Engineer: The target is a transglutaminase-like cysteine peptidase from Hyphomicrobiales, possibly one domain of it.
Target sequence: MKSTLYIGGVFMLAMVWLTGPALGFSRNMQTLGGTSQPIGHYNFCKLYPSECNYRTPDSAPMKLNKAAWNRMVSINAKVNRDIIPMTDQDVFGVEEFWAYPKAVGDCEDYVLLKQKLLMQMGFRASDLLITIVRQTDGSGHAVLTVRTDHGDFILDNMHDEVLLWSQTDYTFLKRQSSVNTGRWTKLQDSRATFVGSIRK
Starting binder, a nanobody numbered sequentially: EVQLVESGGGLVQPGGSLRLSCAASGFILFAFNVAWFRQAPGKEREFVAESGPFEILGYGASVVGRFTMSRDDSKNTVYLQMNSLRAEDTAVYYCAARASSRSSGPYDYWGQGTLVTVSS

This is the structural model for those sequences.
């Protein structure tokens, strides 16, 4: 470990009375109402109807504990390690084909597998929400949102770190409904309005 | 703006106590391991304590039994309770954070430090 500090901040007496806003971002994403289902998910639901007709009355996020946190972290790392990244075009001849991968897949396939494995470990479908985001280069990307009482955390095939949604560089567009796995909801991401963001 | 800000340092007599705070702004500390380090003049930076989201991960041998770390995620803050202070505890104390999914490696965020002086 290299120290980047010479002697330390002896001259740093930042006795700043921080009366500003606590965090500047919500821990959980705000939803704006129903929106269109991605075509790849529509086709997935035709192959696996039971994955897409589950309804849940419970709107409260899961209560996060150490075991659940460790499972989120380990499943994210395991699936990221075990599946070789490829586009749907490379695997199935179509860009937006959603399927459970065996050994090769793209971002949507990682998300579907993570969702399935975590549900097998006792996570609720209402807390495991497939989410569509836009990357900084303007391209689309899929991640898994884990909805918790400590915030909405992101499981991402491109990063082993499990971060709060607002700590990622993505723009959040839409996700599965927490009350109906076959429906989708639009997301508010106010960060884009502050920086004159690229069109989404 | 992502920042860690330490506070609570000052002058204290040997045998006394201080409580340091490390408050985060611009990000939520919950998913991070947070550590305290200290550096006395002319010495290398020394590990003091580290906390994960759900548990204390460890203490440095020179402080175990005297210092206690805690977290209050609702306030986005971690604390270091320092008891039975000794002259050799005099140092600038820093907090640092790294994602808890990384069990080792560098810390991504560092505070500017707060001075603790233990003298009669």
């Amino acid at each position: 470990m290299k120290s980047t500090l010479y002697i330390g901040g002896v001259f740093m007496l930042a006795m700043v009375w921080l009366t500003g806003p606590a965090l500047g971002f919500s821990r959980n994403m705000q939803t704006l109402g129903g929106t269109s289902q991605p075509i790849g998910h529509y086709n997935f639901c035709k192959l696996y109807p039971s994955e897409c007709n589950y309804r849940t009355p419970d709107s409260a996020p899961m209560k996060l504990n150490k075991a659940a946190w460790n499972r989120m972290v380990s499943i994210n790392a395991k699936v990221n390690r075990d599946i070789i990244p490829m586009t749907d075009q490379d695997v199935f001849g179509v860009e937006e084909f959603w399927a459970y991968p065996k050994a090769v897949g793209d971002c949507e396939d990682y998300v579907l597998l993570k969702q399935k494995l975590l549900m097998q470990m006792g996570f609720r479908a209402s807390d495991l929400l497939i989410t569509i985001v836009r990357q900084t280069d303007g391209s689309g990307h899929a991640v898994l949102t884990v909805r918790t009482d400590h915030g909405d955390f992101i499981l991402d095939n491109m990063h082993d770190e499990v971060l709060l949604w607002s700590q990622t560089d993505y723009t959040f567009l839409k996700r599965q409904s927490s009350v109906n796995t076959g429906r989708w909801t639009k997301l508010q991401d106010s960060r884009a309005t502050f920086v004159g963001s690229i069109r989404k | 703006e992502v920042q860690l800000v330490e506070s609570g340092g000052g002058l204290v007599q040997p045998g006394g106590s201080l409580r340091l705070s490390c408050a985060a702004s611009g990000f939520i500390l919950f998913a991070f391991n947070v550590a305290w380090f200290r550096q006395a003049p002319g010495k290398e930076r020394e590990f003091v304590a580290e906390s994960g989201p759900f548990e204390i991960l460890g203490y440095g041998a020179s402080v175990v039994g005297r210092f206690t770390m805690s977290r209050d995620d609702s306030k986005n803050t971690v604390y270091l309770q320092m008891n039975s202070l000794r002259a050799e505890d005099t140092a600038v104390y820093y907090c640092a954070a790294r994602a808890s999914s990384r069990s080792s490696g560098p810390y991504d965020y560092w505070g500017q430090g707060t001075l603790v002086t233990v003298s009669s």
Every structure here is a computed model, and each change in binding is a model's score of the predicted interface, not a measurement.

Engineer: The first candidate carries F27Y, S100R and R102K. Would you expect these substitutions to destabilise the binder–target complex?

Analyst: Yes, the complex is predicted to be strongly destabilised, so the starting design stays the parent. There, F27 in CDR1 touches the target's Q167, while in CDR3 S100 hydrogen-bonds to the target's W69 and R102 forms a salt bridge with the target's E161. The candidate gives no reliable arrangement to compare, and with three substitutions together the loss can't be assigned to any one.

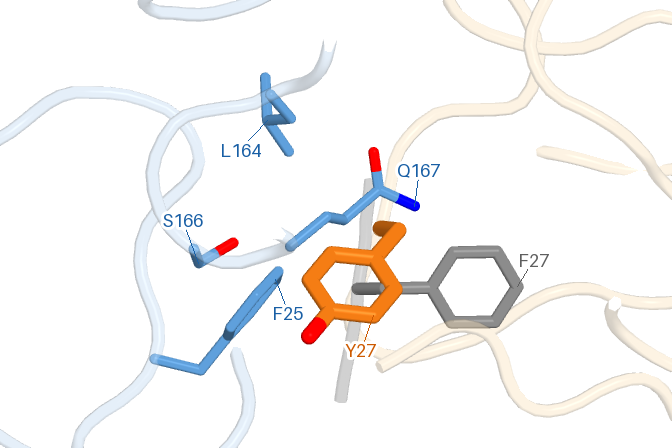
Close-up of F27Y, with the old side chain in gray, the new one in orange and target residues including F25, L164 and Q167 in blue. Dashes in these pictures mark polar contacts in a single prediction; the discussion ignores those that don't recur across predictions.

Engineer: Next, A99H alone, in CDR3. Does it make the binder stick better to the target?

Analyst: Yes, predicted binding improves, and H99 is carried forward. In the parent, A99 rests against the target's E161. H99 keeps that contact, adds the target's V162 and hydrogen-bonds to V162's backbone. The likely reason is that histidine is larger and polar, where alanine offers only a small methyl group. The modelled pose also shifts, so the side chain may not be the whole story.

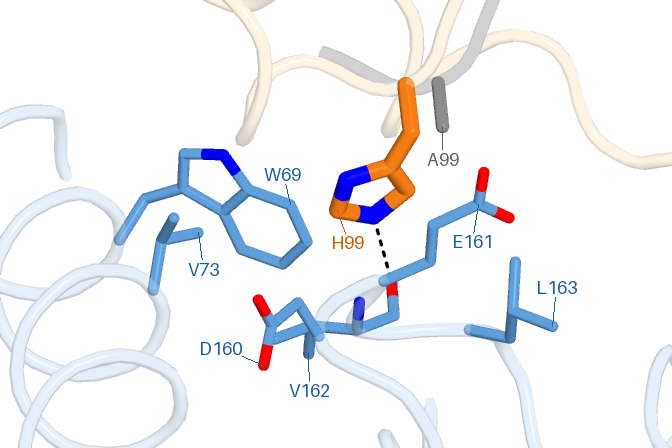
Close-up of A99H beside the target's E161, V162 and W69.

Engineer: With H99 in the parent, does H99I undermine what it already does well against the target?

Analyst: No, it is predicted to keep pace, without a gain, so H99 stays. I99 gives up the hydrogen bond to V162 but reaches the target's L163 and I198. The pose shifts again: the binder's S101 now hydrogen-bonds to V162's backbone, while S100 loses its bond to the target's W69. These gains and losses plausibly offset each other.

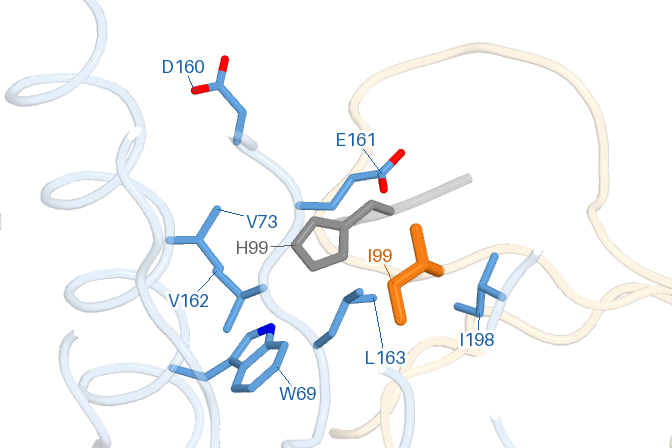
Close-up of H99I with the target's E161, V162, L163 and I198.

Engineer: The next candidate combines I28T in CDR1 with H99R and S100G in CDR3. Would you keep it or drop it?

Analyst: Drop it; predicted binding suffers badly. In the parent, I28 lies against the target's R27 and L164, H99 holds E161 and V162, and S100 bonds to W69. The candidate has no dependable modelled pose, so its new contacts can't be read. All three positions change at once, which leaves the cause open.

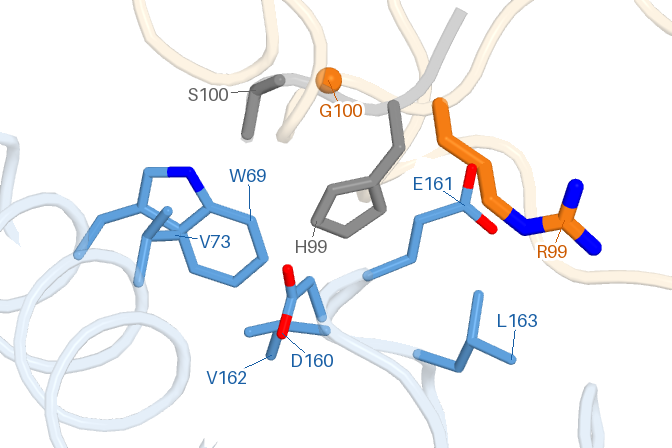
Close-up of H99R and S100G near the target's W69, E161 and V162.

Engineer: Now E55D, in CDR2. Would you expect it to destabilise the complex?

Analyst: No, predicted stability stays about the same, and E55 remains in the parent. E55 forms a salt bridge with the target's K66, and D55 does too. Both side chains are negative, which probably explains the small effect. The binder's F27 loses its contact with the target's Q167, at no clear predicted cost.

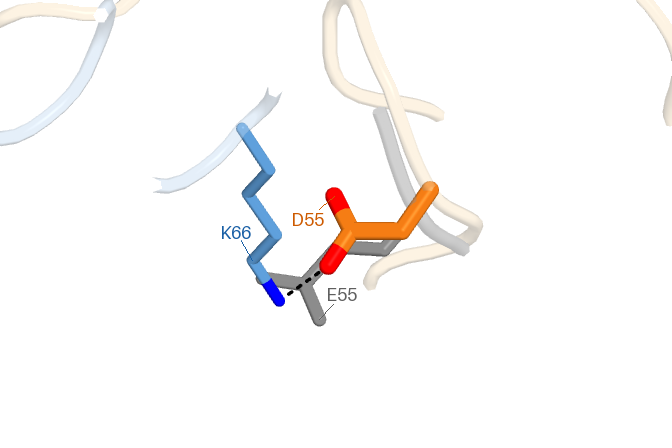
Close-up of E55D facing the target's K66.

Engineer: And I28K, in CDR1: does it make the binder stick better?

Analyst: No, it is predicted to make binding worse, so I28 stays. I28 touches the target's R27 and L164; K28 retains only L164. Lysine brings a positive charge towards a site that already holds the target's arginine, so repulsion is a reasonable inference.

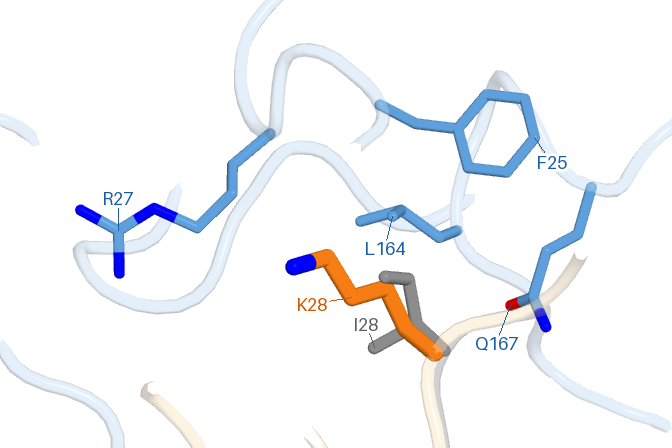
Close-up of I28K with the target's R27 and L164.

Engineer: What about A31P, also in CDR1? Does it undermine what the parent does well?

Analyst: No, it is predicted to build on it, and P31 is carried forward. A31 sits against the target's W69, and P31 does the same. F27 again loses Q167, so the listed contacts don't explain the gain. Proline is more rigid than alanine and may hold the loop in place, but that is only an inference.

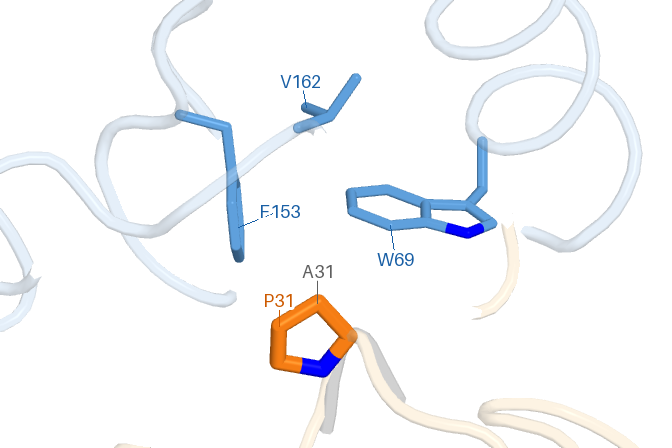
Close-up of A31P with the target's W69 and F153.

Engineer: On the P31 parent, would you keep the F27I variant or drop it?

Analyst: Either way; predicted binding doesn't shift, and F27 stays in the parent. F27 makes only marginal contact with the target's Q167. I27 is just as peripheral, grazing Q167 and the target's L23. With so little contact before or after, a small effect is unsurprising.

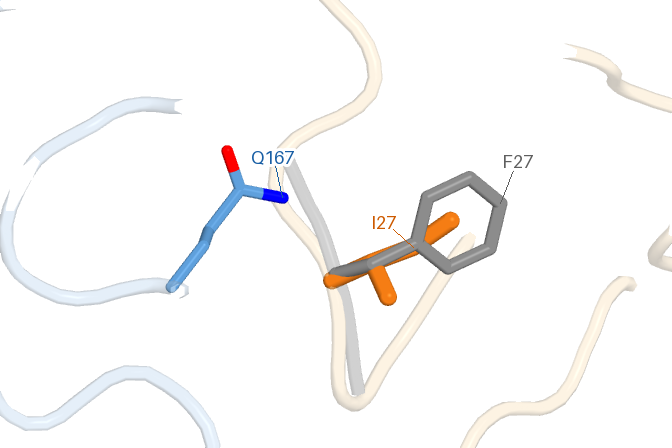
Close-up of F27I near the target's Q167.

Engineer: The next candidate has I28F and L29I in CDR1 plus H99A in CDR3. Would you expect it to destabilise the complex?

Analyst: Yes, the complex is predicted to be destabilised, and the parent is unchanged. F28 keeps the target's L164 and the backbone hydrogen bond to Q167, exchanging F25 for R27. Residue 29 has no steady target contact in either form. A99 retains E161 but loses V162 and its hydrogen bond. That loss is a suspect, though this candidate can't isolate it.

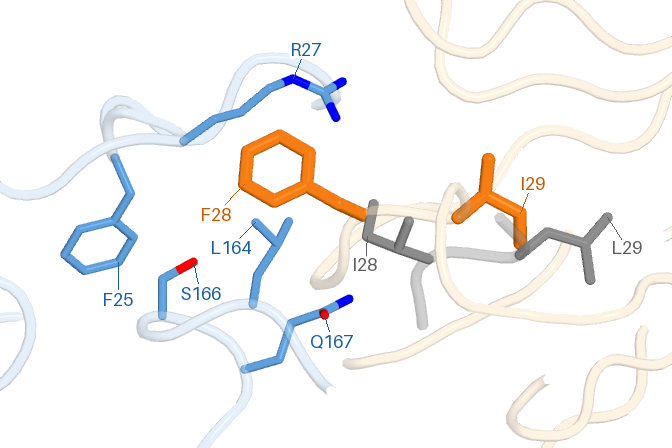
Close-up of I28F and L29I by the target's F25, R27, L164 and Q167.

Engineer: Then take H99A alone. Does it make the binder stick better?

Analyst: No, predicted binding gets worse, so H99 stays. This isolates the change: A99 still meets the target's E161, but the contact and hydrogen bond to V162 are gone. I28 also loses its side-chain contact with Q167. Alanine is probably too small and nonpolar to replace what histidine does here.

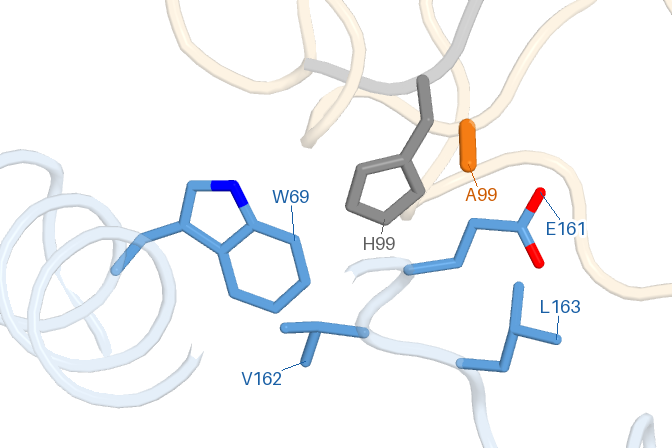
Close-up of H99A with the target's E161 and V162.

Engineer: Now F54L and E55R in CDR2, with D108S in CDR3. Does this combination undermine the parent's strengths?

Analyst: Yes, it is predicted to undermine them severely, and none of the three is kept. F54 covers the target's L64, N65, K66 and W69; L54 loses W69, though the neighbouring P53 picks it up. E55's salt bridge with K66 gives way to R55, positive against positive. D108S removes a negative charge lying near the target's E161. Charge repulsion at K66 may contribute, but the effects can't be separated.

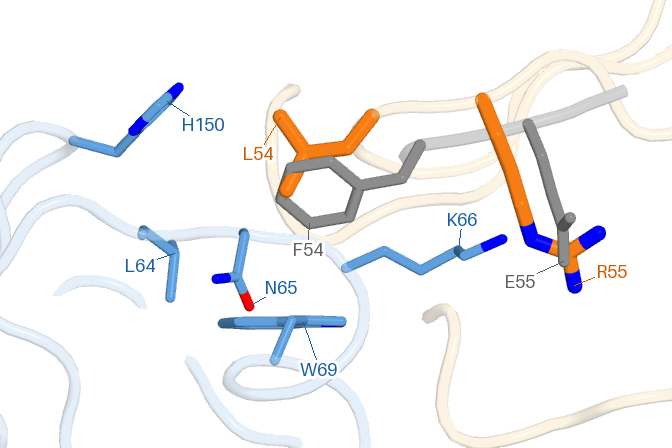
Close-up of F54L and E55R over the target's L64, N65, K66 and W69.

Engineer: Back to CDR1 with I28Y. Would you keep it or drop it?

Analyst: Keep it; predicted binding improves, and Y28 joins the parent. I28 touches the target's F25, L164 and Q167. Y28 reaches R27, F153 and L164, and its side chain hydrogen-bonds to R27 and to the backbone of H150. The binder's backbone bond to Q167 survives. Tyrosine's mix of aromatic surface and polar hydroxyl likely suits this mixed patch.

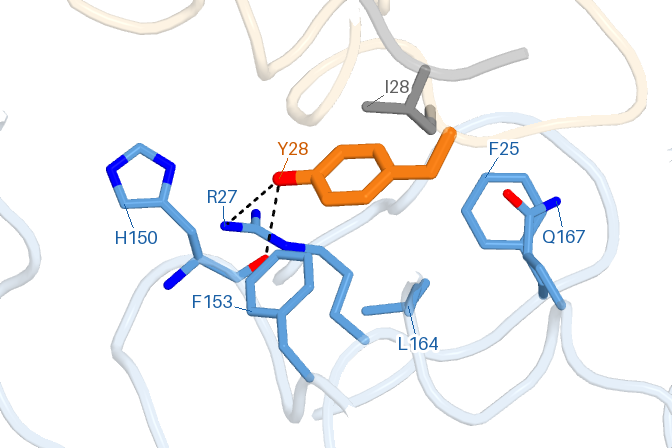
Close-up of I28Y among the target's R27, H150, F153 and L164.

Engineer: The next candidate carries Y28F, F54I and S100E. Would you expect it to destabilise the complex?

Analyst: Yes, strong destabilisation is predicted, and the parent stands. It puts at risk Y28's hydrogen bonds, F54's broad contact with the target's L64 to W69 region and S100's bond to W69. No trustworthy pose emerges, so the model can't show which of the three matters most.

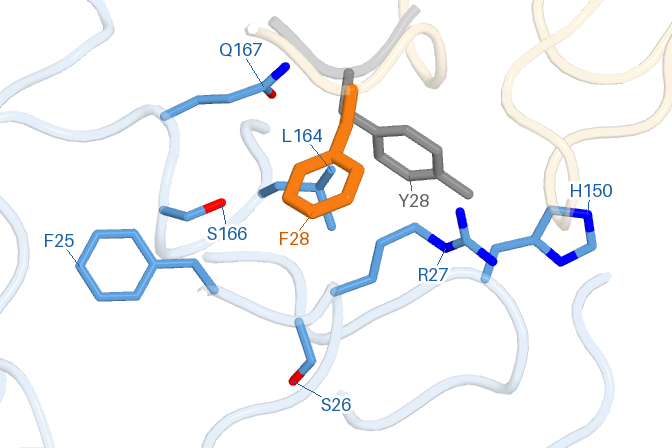
Close-up of Y28F near the target's R27, H150 and L164.

Engineer: At position 99 again, does H99Y make the binder stick better?

Analyst: No, predicted binding becomes much worse, so H99 stays. Y99 keeps E161, V162 and the hydrogen bond to V162's backbone, and even adds the target's L163. Elsewhere, the binder's F32 loses L163 and P53 loses W69. Tyrosine's extra size may crowd its neighbours, but these contacts don't fully account for so large a drop.

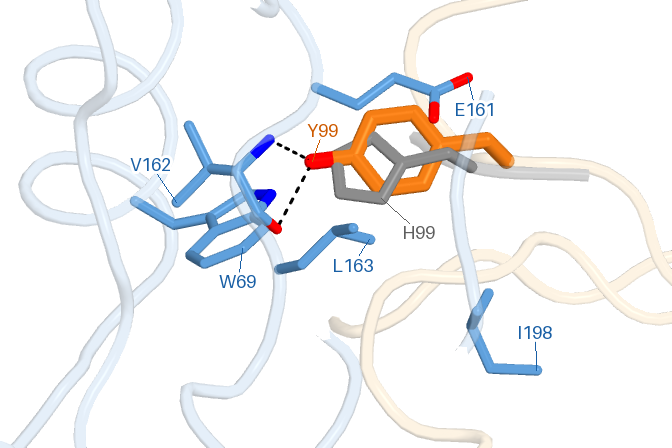
Close-up of H99Y with the target's E161, V162 and L163.

Engineer: And H99D? Does it undermine what the parent does well?

Analyst: Yes, it is predicted to undermine it, and H99 is retained. D99 still touches the target's E161 but loses V162 and the hydrogen bond, and the pose shifts. An aspartate set against a glutamate probably adds repulsion.

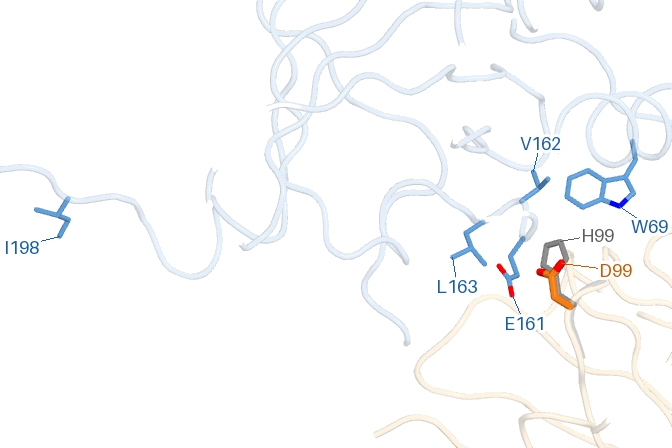
Close-up of H99D with the target's E161 and V162.

Engineer: For P31M in CDR1, would you keep the variant or drop it?

Analyst: Drop it; predicted binding suffers, and P31 stays. M31 holds the target's W69 and F153 and adds L163 and L164, while the binder's F32 loses L163. More contacts, then, but a poorer prediction. Methionine is far more flexible than proline, which could offset the added surface.

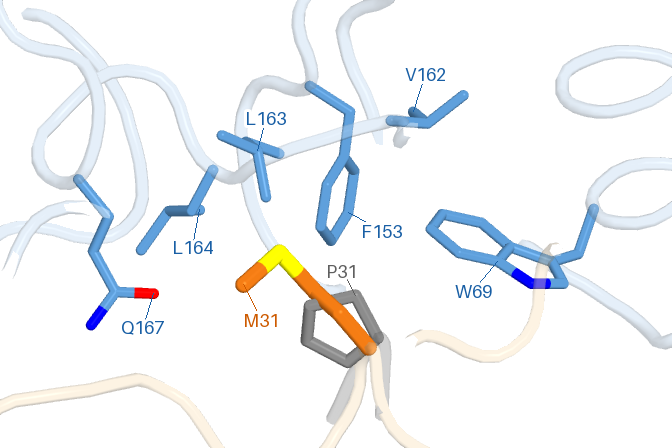
Close-up of P31M with the target's W69, F153, L163 and L164.

Engineer: This candidate pairs F27I and F30L in CDR1 with S101H in CDR3. Would you expect it to destabilise the complex?

Analyst: No, the complex is predicted to be stabilised, and all three substitutions are carried forward. I27 remains peripheral. L30 keeps the target's L64, W69 and H150 but gives up F153. H101 sits firmly against D160 and E161, where S101 made only slight contact. The framework residue N76 also gains L23. Histidine's size and possible positive charge may suit that acidic pair, but the gain belongs to the combination; only F27I has been tried alone, with little effect in an earlier parent.

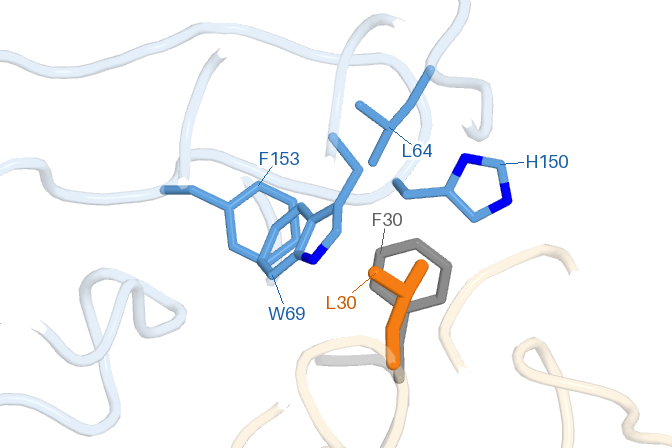
Close-up of F30L against the target's L64, W69, H150 and F153.

Engineer: On that parent, does Y28Q make the binder stick better?

Analyst: No, it is predicted to make binding far worse, so Y28 stays. Q28 hydrogen-bonds to the target's R27 and touches L164 and Q167, but loses F25, F153 and the bond to H150's backbone. Nearby, L30 loses L64 and W69, and P31 loses F153. Glutamine is polar but lacks the aromatic ring, which is probably the larger part of the loss.

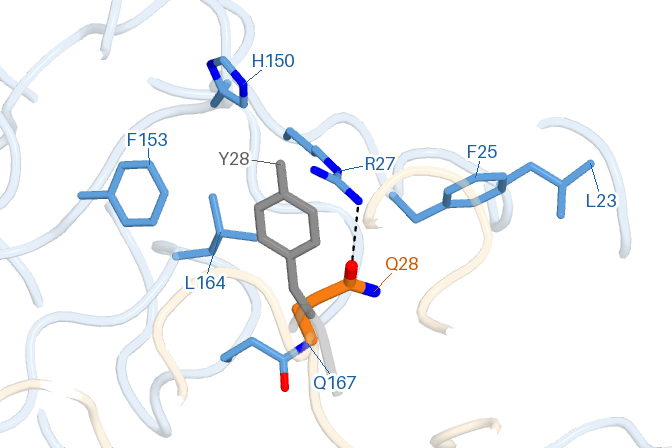
Close-up of Y28Q among the target's F25, R27, H150, F153 and L164.

Engineer: Which design is the overall best, then?

Analyst: The parent that Y28Q fails to improve. It carries F27I, I28Y, F30L, A31P, A99H and S101H, and its binding is predicted to be far better than the starting design's.
Final binder sequence: EVQLVESGGGLVQPGGSLRLSCAASGIYLLPFNVAWFRQAPGKEREFVAESGPFEILGYGASVVGRFTMSRDDSKNTVYLQMNSLRAEDTAVYYCAARHSHRSSGPYDYWGQGTLVTVSS

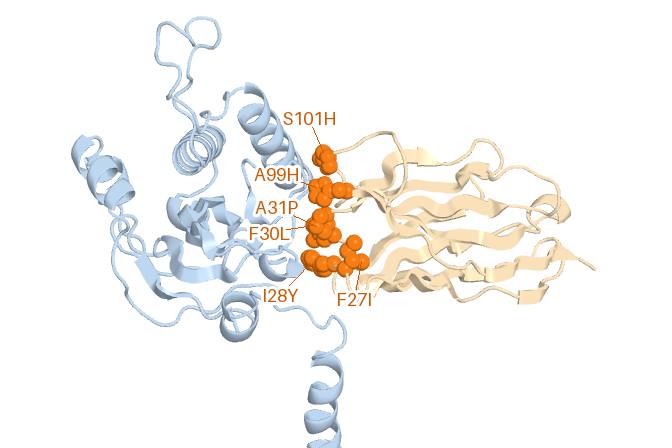
The whole final complex, with the target in pale blue, the binder in pale orange and the side chains that differ from the start as orange spheres.

Engineer: What does this target want from a binder?

Analyst: The predictions favor a CDR1 that pairs aromatic surface with polarity at position 28. Tyrosine beats isoleucine there, while lysine and glutamine lose ground. Proline is preferred at 31 over alanine and methionine, even though contacts alone don't show why. Position 27 tolerates phenylalanine or isoleucine.

In CDR2, keep a negative side chain at 55 to face the target's K66; glutamate and aspartate score alike. F54 covers much of the helix around W69, so retaining its broad aromatic surface is sensible, though its replacements were only tried in combinations.

In CDR3, histidine at 99 suits E161 and V162. Isoleucine roughly matches it in an earlier parent, but alanine, aspartate and tyrosine are worse: avoid too little reach, added negative charge or excess bulk. H101 beside D160 and E161 looks promising, as does L30 in CDR1, but they arrived together and neither is proven alone. S100 bonds to W69, yet its own importance remains unresolved.